Designing a minibinder for the helical surface of FliJ

The chosen site on flagellar FliJ, from an unclassified Cellulomonas, posed a problem of mixed chemistry. Its helices exposed leucines, alanines, an isoleucine and a phenylalanine, interspersed with serines, a histidine and an arginine, while a nearby loop added a glutamate and a glutamine. A binder had to cover the greasy patches while accommodating the polar groups among them.

Target sequence: MSVFGLGGLLRVRTFREETAAAELGQAERRRRERRAAADDTLQRLAATGEPVDQVLFHATIASRLALSSLLAERSAEAAEADRAADERRDAWSAARRDLRAVERLAEHHEERERLAEGRAEQHVLDEAAARRRTDGGVPGRDDEGTQG

Starting 94-residue minibinder: MEKVKFEGDLAIIPGLPDYLEVGNGVVKIKVEKVEDGKIIADAELLKYDKEKGKYEAVVKKSITVELPPEIDNKTYVIISPEQQSKIVDELLNA

Computed backbone of the complex, before any changes:
Amino acid sequence: MSVFGLGGLLRVRTFREETAAAELGQAERRRRERRAAADDTLQRLAATGEPVDQVLFHATIASRLALSSLLAERSAEAAEADRAADERRDAWSAARRDLRAVERLAEHHEERERLAEGRAEQHVLDEAAARRRTDGGVPGRDDEGTQG
Amino acid sequence: MEKVKFEGDLAIIPGLPDYLEVGNGVVKIKVEKVEDGKIIADAELLKYDKEKGKYEAVVKKSITVELPPEIDNKTYVIISPEQQSKIVDELLNA
Repeated sequence: MSVFGLGGLLRVRTFREETAAAELGQAERRRRERRAAADDTLQRLAATGEPVDQVLFHATIASRLALSSLLAERSAEAAEADRAADERRDAWSAARRDLRAVERLAEHHEERERLAEGRAEQHVLDEAAARRRTDGGVPGRDDEGTQG
Repeated sequence: MEKVKFEGDLAIIPGLPDYLEVGNGVVKIKVEKVEDGKIIADAELLKYDKEKGKYEAVVKKSITVELPPEIDNKTYVIISPEQQSKIVDELLNA
């Protein structure tokens, strides 16, 4: 993948990760709300006593039945919210992995370029040093064979 | 013989009784234990005793009901209309 395309890919993957994170946040808020509703209903049912008053017998069992039915409904809603949050978490994790993969590619390409620049720079310095030693050594020989 | 039909799921807290109105009686269900995909429930058929002025048990039975293994909350159990009917049928046909 060329360095020229990595910036665009990073922006796309970052946007997807941020979108997935926001959706996960919404799903987790719904999860907490549905769990709280079920917990509230559970507490109300647990606080309802047995019908010991025969005058209120039917009213008491009707109240308990209504709470038991509501709790079952709230439990199903909480389970659905749990599944939705788990799905959003999986989507976020995948988006996170995709972003990290592109980030590693960008880091790898940048490191290769720094090493290549360092080798080229050292080669230039080595050539310059060799030329100075050659210039300070034996002067170029005149063509003495032809004087004539 | 009249088939009892129930409309929806019920949540039952183990150790606390719940009640179903069935014909001219009341079925009291108390979940005693939840284990490995099943519940063990004490069920009682209650009928009004005019001489005593109160409901009293005329049938009592311990009933085992199979549950899906997907129950993740042990604070209460959910029983379906079919499971409610099974408990009532076993109690009435005891």

The starting design faced the site mainly with strands and their connecting loops. A script chose edits to the binder, and each variant was compared with the baseline, the best design up to that point. Every structure here was modeled, and every verdict on binding is a prediction drawn from the modeled interface, not a measurement.

Variant 1. K28R+Y76K+I78V was far less likely to bind, by the model. Binder Y76 had rested against target L42, L71 and S75 and hydrogen-bonded to that serine, whereas lysine kept only L71. V78 lost isoleucine's contact with target A72. R28 gained a salt bridge to target E50, but this apparently could not make up for trading a broad ring for a charged chain on a mostly nonpolar patch.

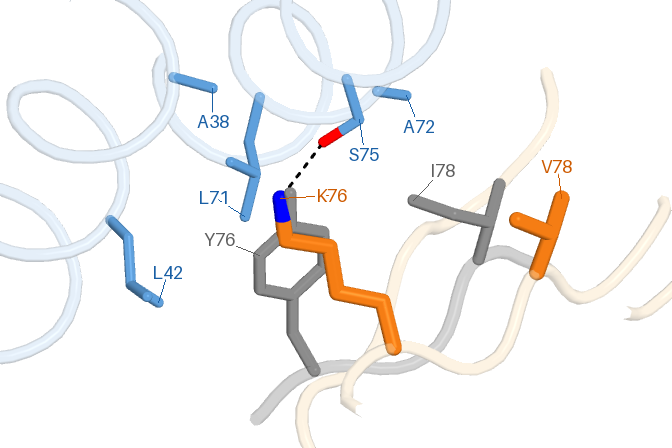
Y76K and I78V near target L42, L71, A72 and S75, with old side chains gray, new ones orange and target residues blue. Only one of the repeated predictions is pictured each time, with dashes for its possible hydrogen bonds; the text counts only contacts that most of the models share.

Variant 2. P14K+N73H+I78V outperformed the starting design in silico and became the baseline. Binder loop positions 14 and 73 made no steady target contact before or after, and this time V78 stayed against target A72. Elsewhere, binder D18 gained a salt bridge to target R64, and Y19 packed against the same arginine. The edited residues' own contacts did not explain the gain, but valine at 78 was evidently tolerable.

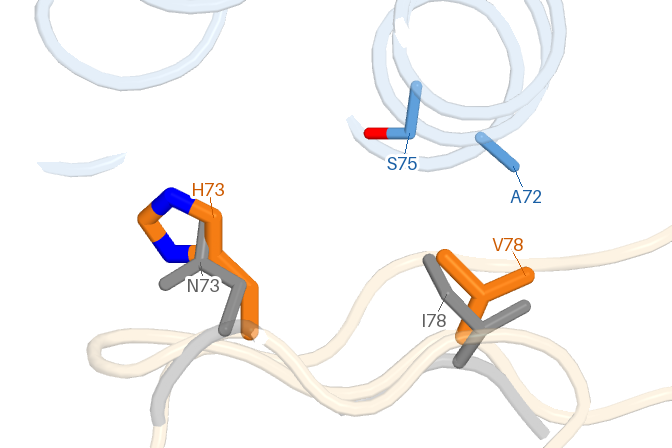
I78V and N73H, shown with target A72 and S75.

Variant 3. Y19I+V78L was predicted to diminish binding sharply, and the model could not place the binder reliably. Y19, on the binder's second strand, had spanned target P51, I61 and R64, while V78 had met target A72. Isoleucine may have lacked the ring's reach, or leucine may have fitted poorly against the alanine.

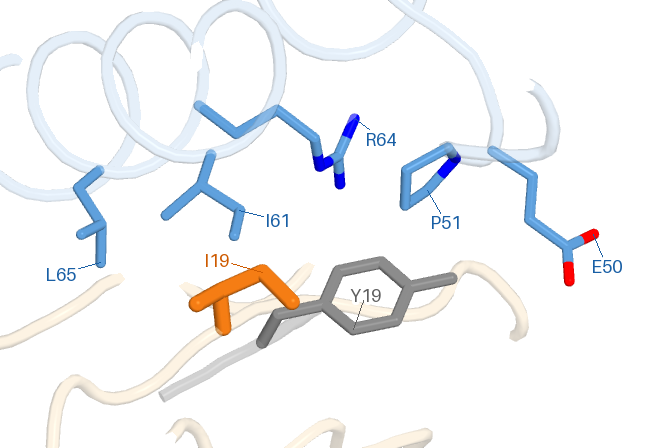
Y19I beside target E50, P51, I61, R64 and L65.

Variant 4. D9V+L10F+P17A underperformed badly in silico. V9 settled against target A72, but F10 kept only target L65 and S68, losing leucine's contact with S69. A17 retained the backbone hydrogen bond to target R64 while giving up proline's packing on E50. Binder A11 also lost its backbone-to-backbone hydrogen bond with target S68, suggesting that the edits had disturbed how the first strand sat on the helix.

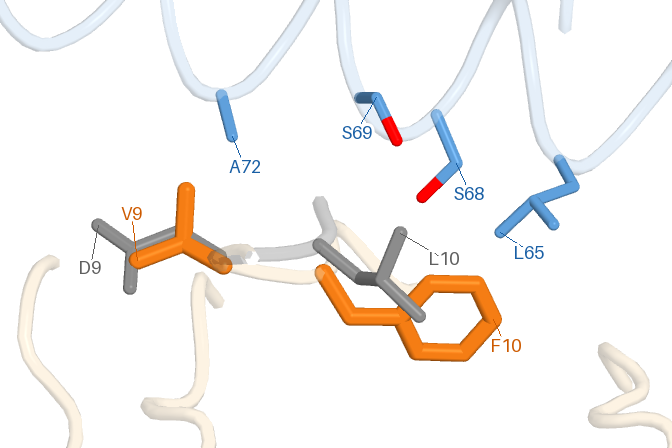
L10F and D9V next to target L65, S68, S69 and A72.

Variant 5. D18I+K54S was predicted to boost binding and was carried forward as the baseline. On the binder's second strand, I18 exchanged aspartate's salt bridge to target R64 and hydrogen bond to S68 for packing against R64. S54 touched target Q54, as lysine had. Binder L16 and L20 gained contacts with target R64 and L65, respectively, and Y19 gained a hydrogen bond to E50, although P17 lost its packing on E50 and Y19 its packing on R64. Arginine has a nonpolar stem, and covering it may have been worth more than an exposed charge pair.

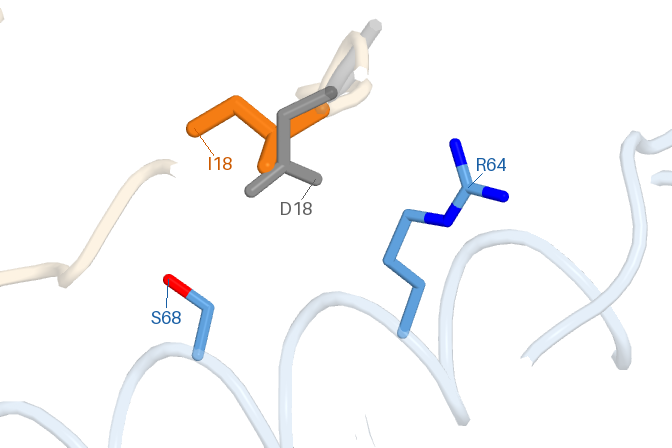
D18I alongside target R64 and S68.

Variant 6. With L16F+E21P+S54K, predicted binding was essentially unchanged. In the binder's loop, F16 reached target L45 and A46 as well as R64, which leucine had already touched. P21 lost glutamate's hydrogen bond to target H58 and only grazed I61 and L65, while K54 kept the contact with target Q54. The gains and losses may have canceled, or each may have mattered little.

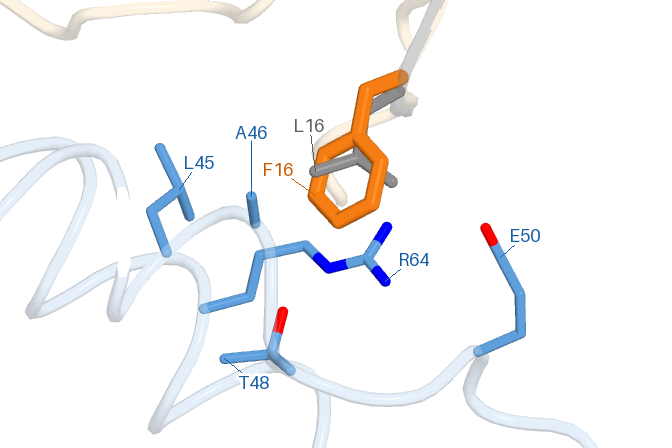
L16F among target L45, A46, T48, E50 and R64.

Variant 7. L16F+V59I matched the baseline in silico. F16 again extended to target L45 and A46, and binder position 59 made no steady target contact with either side chain. With the binder's E21 left intact, the larger ring still brought no clear benefit.

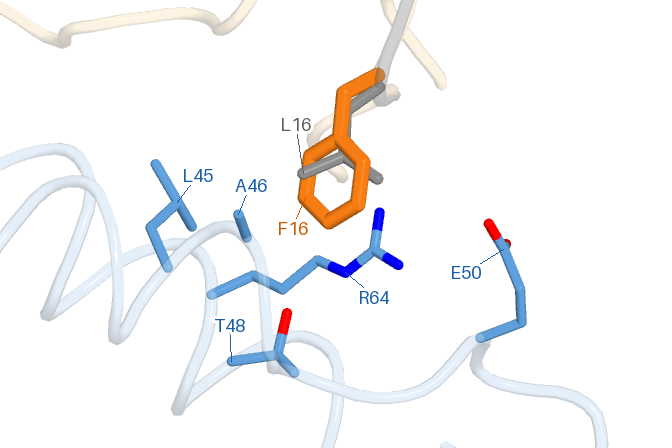
L16F with target L45, A46 and R64 nearby.

Variant 8. G8K+S54K was about as likely to bind as the baseline, by the model. Unlike the loop glycine it replaced, K8 brushed target S69, and K54 met target Q54 just as serine had. Restoring that lysine at no evident cost suggested that D18I had been the more useful edit in variant 5.

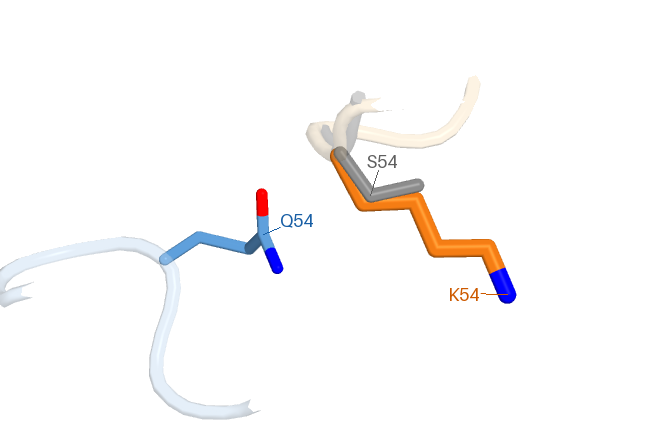
S54K on the binder beside target Q54.

Variant 9. D9N+L16F+Q83E left the binding prediction where it was. Like aspartate, N9 only skimmed target S69 and A72, and position 83 in the binder's helix had no steady contact either way. F16 made its familiar additions at target L45 and A46, and binder Y19 regained R64. The two charge changes probably lay too far toward the margins to matter.

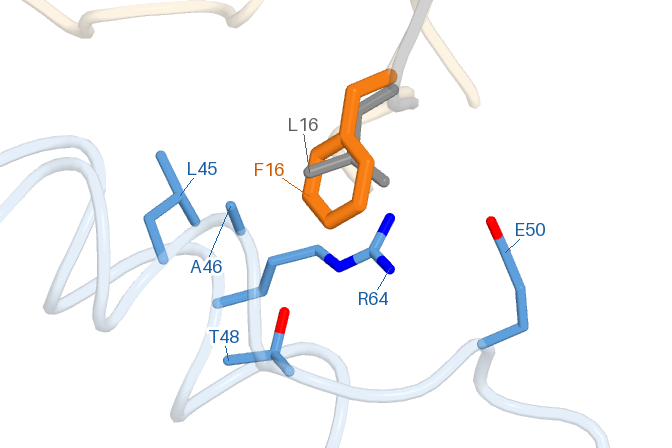
L16F facing target L45, A46, E50 and R64.

Variant 10. L10D+S54L made binding much less likely, by the model, and no dependable arrangement of the complex emerged. Binder L10 had lain across target L65, S68 and S69, where a carboxylate would be costly to shield from water. That seemed the likelier cause, since position 54 had accepted both serine and lysine, though leucine there was never tested alone.

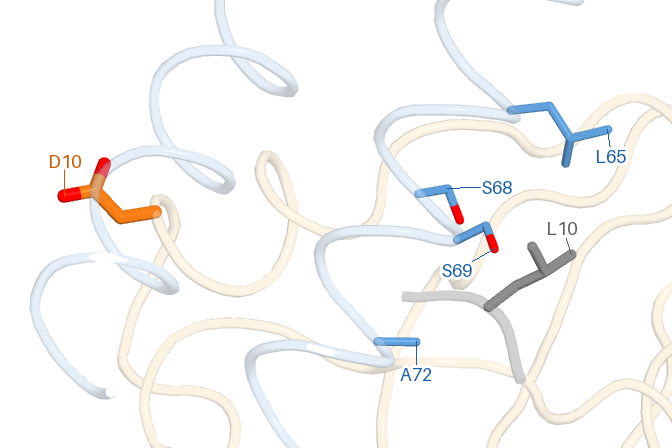
L10D, laid onto the earlier design's pose, with target L65, S68, S69 and A72.

Variant 11. For L10M+Y76D, the prediction was a steep loss of binding, again without a trustworthy docked structure. Methionine kept position 10 nonpolar, though more flexible, opposite target L65. Aspartate removed the ring that had covered target L42 and L71 and hydrogen-bonded to S75. Together with variant 1, this suggested that charge was unwelcome at binder position 76, but methionine's share remained unknown.

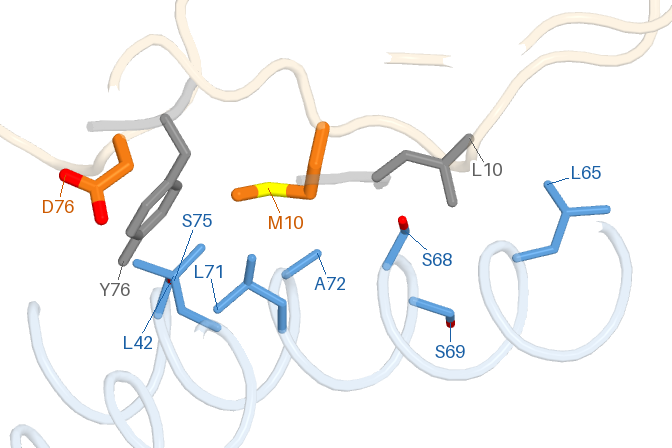
L10M and Y76D with target L42, L65, S68, S69, L71, A72 and S75.

Variant 12. G8K+L16F+S54K performed on a par with the baseline in silico. K8 grazed target S69, F16 added target L45 and A46, and K54 stayed against target Q54. Edits that had been tolerated in other combinations did not add up to a gain.

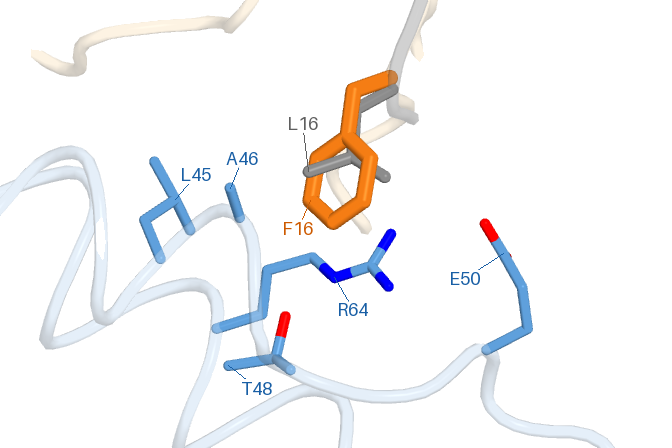
L16F in the neighborhood of target L45, A46, T48 and R64.

Variant 13. D9N+S54K was predicted neither to boost nor to diminish binding. N9 remained at the fringe of target S69 and A72, and K54 preserved the contact with target Q54. Removing a negative charge and adding a positive one seemed unimportant at these positions.

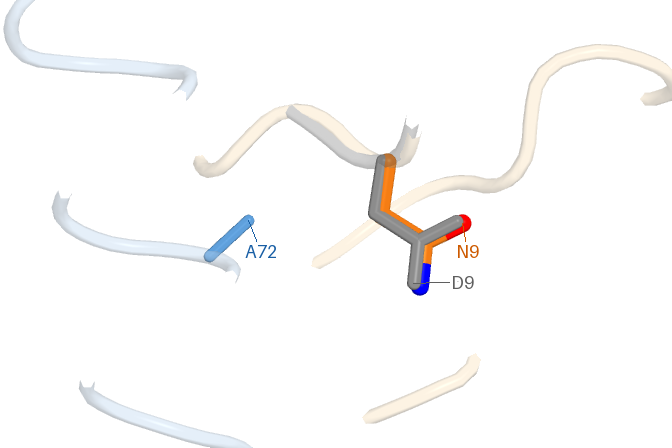
D9N close to target A72.

Variant 14. The model rated G8K+S85A about as likely to bind as the baseline. K8 again offered only a glancing touch on target S69. Position 85, in the binder's helix, had no steady target contact as serine or alanine, so the interface was scarcely altered.

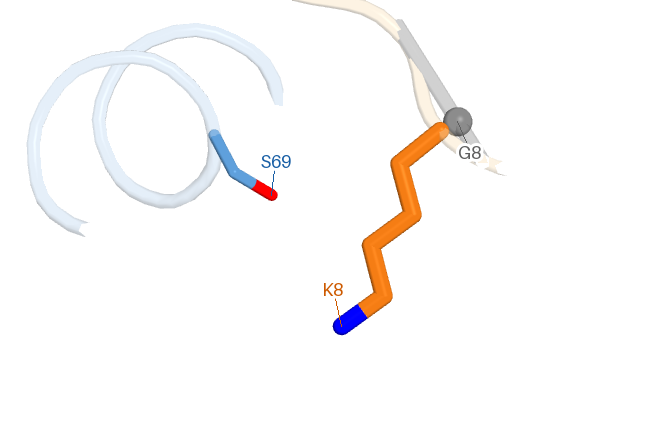
G8K near target S69.

Variant 15. D9N+E21L+T75D held level in silico. L21 replaced glutamate's hydrogen bond to target H58 with packing and kept I61, although binder V26 lost its own contact with I61. Binder D75 sat more firmly against target L42 than threonine had, and N9 stayed peripheral. The hydrogen bond from position 21 appeared dispensable.

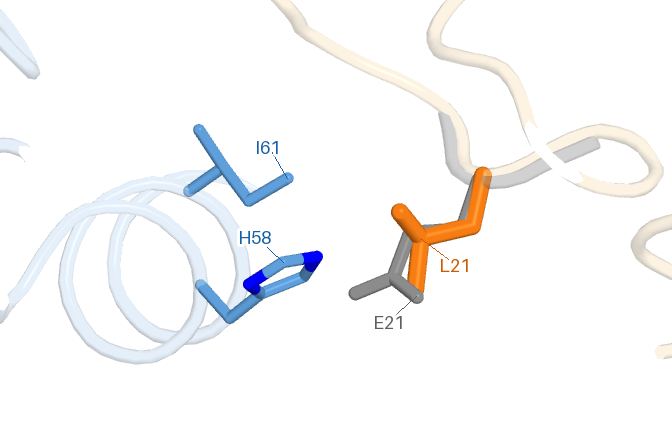
E21L against target H58 and I61.

Variant 16. L16F+E21P produced no appreciable change in predicted binding. F16 spread over target L45, A46 and R64, while P21 gave up the hydrogen bond to target H58 and most of the contact with I61. Since F16 had offered no clear gain elsewhere, it was probably not masking a large penalty from proline.

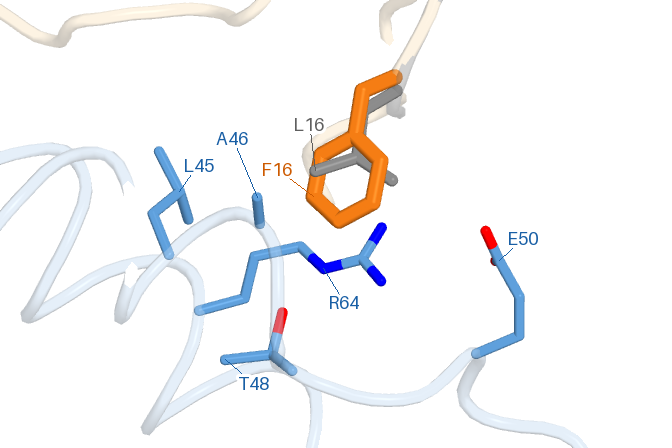
L16F set against target L45, A46 and R64.

Variant 17. L10T+P17E+Y55V fell far below the baseline in silico, leaving the binder's placement uncertain. Threonine put a smaller, more polar group where L10 had covered target L65, S68 and S69. Glutamate removed the rigidity of P17, whose backbone had hydrogen-bonded to target R64. Valine could hardly replace Y55, which had packed against target F57 and H58 and hydrogen-bonded to H58, with its backbone bonded to Q54. Any of the three could have contributed.

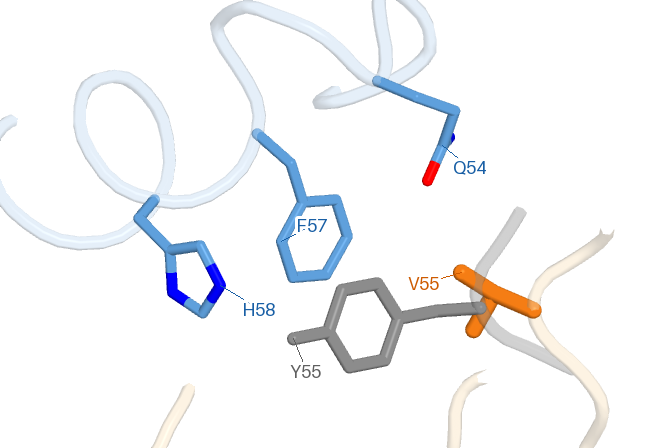
Y55V, laid onto the earlier design's pose, with target Q54, F57 and H58.

The best design overall was variant 5, which carried P14K+D18I+K54S+N73H+I78V relative to the start. It was more likely to bind than the starting design, by the model, and its interface was predicted with confidence.

Final sequence: MEKVKFEGDLAIIKGLPIYLEVGNGVVKIKVEKVEDGKIIADAELLKYDKEKGSYEAVVKKSITVELPPEIDHKTYVVISPEQQSKIVDELLNA

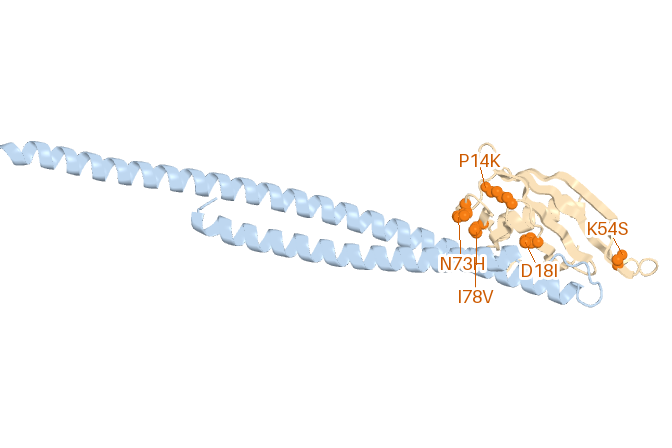
The final complex, with the target pale blue, the binder pale orange and side chains that differ from the start as orange spheres.

The predictions favored a binder whose first strand lay close along the target, with L10 over target L65, S68 and S69, A11 hydrogen-bonded through its backbone to S68, and I13 against L42, L45 and A46. They also favored three tyrosines that combined broad packing with hydrogen bonding: Y19 at target E50, P51 and I61, Y55 at target F57 and H58, and Y76 at target L42, L71 and S75. Every variant that replaced L10 or one of these tyrosines fared much worse, though always with other edits present.

Around target R64, the model appeared to prefer nonpolar cover, with isoleucine at binder position 18 and leucine or phenylalanine at 16, while valine sufficed at 78 against target A72. Binder positions 8, 9, 21 and 54 allowed some variety without predicted gain. The changes to avoid, on these predictions, were charged side chains at binder positions 10 and 76, smaller replacements for the tyrosines, and edits that disturbed the backbone hydrogen bond to target S68.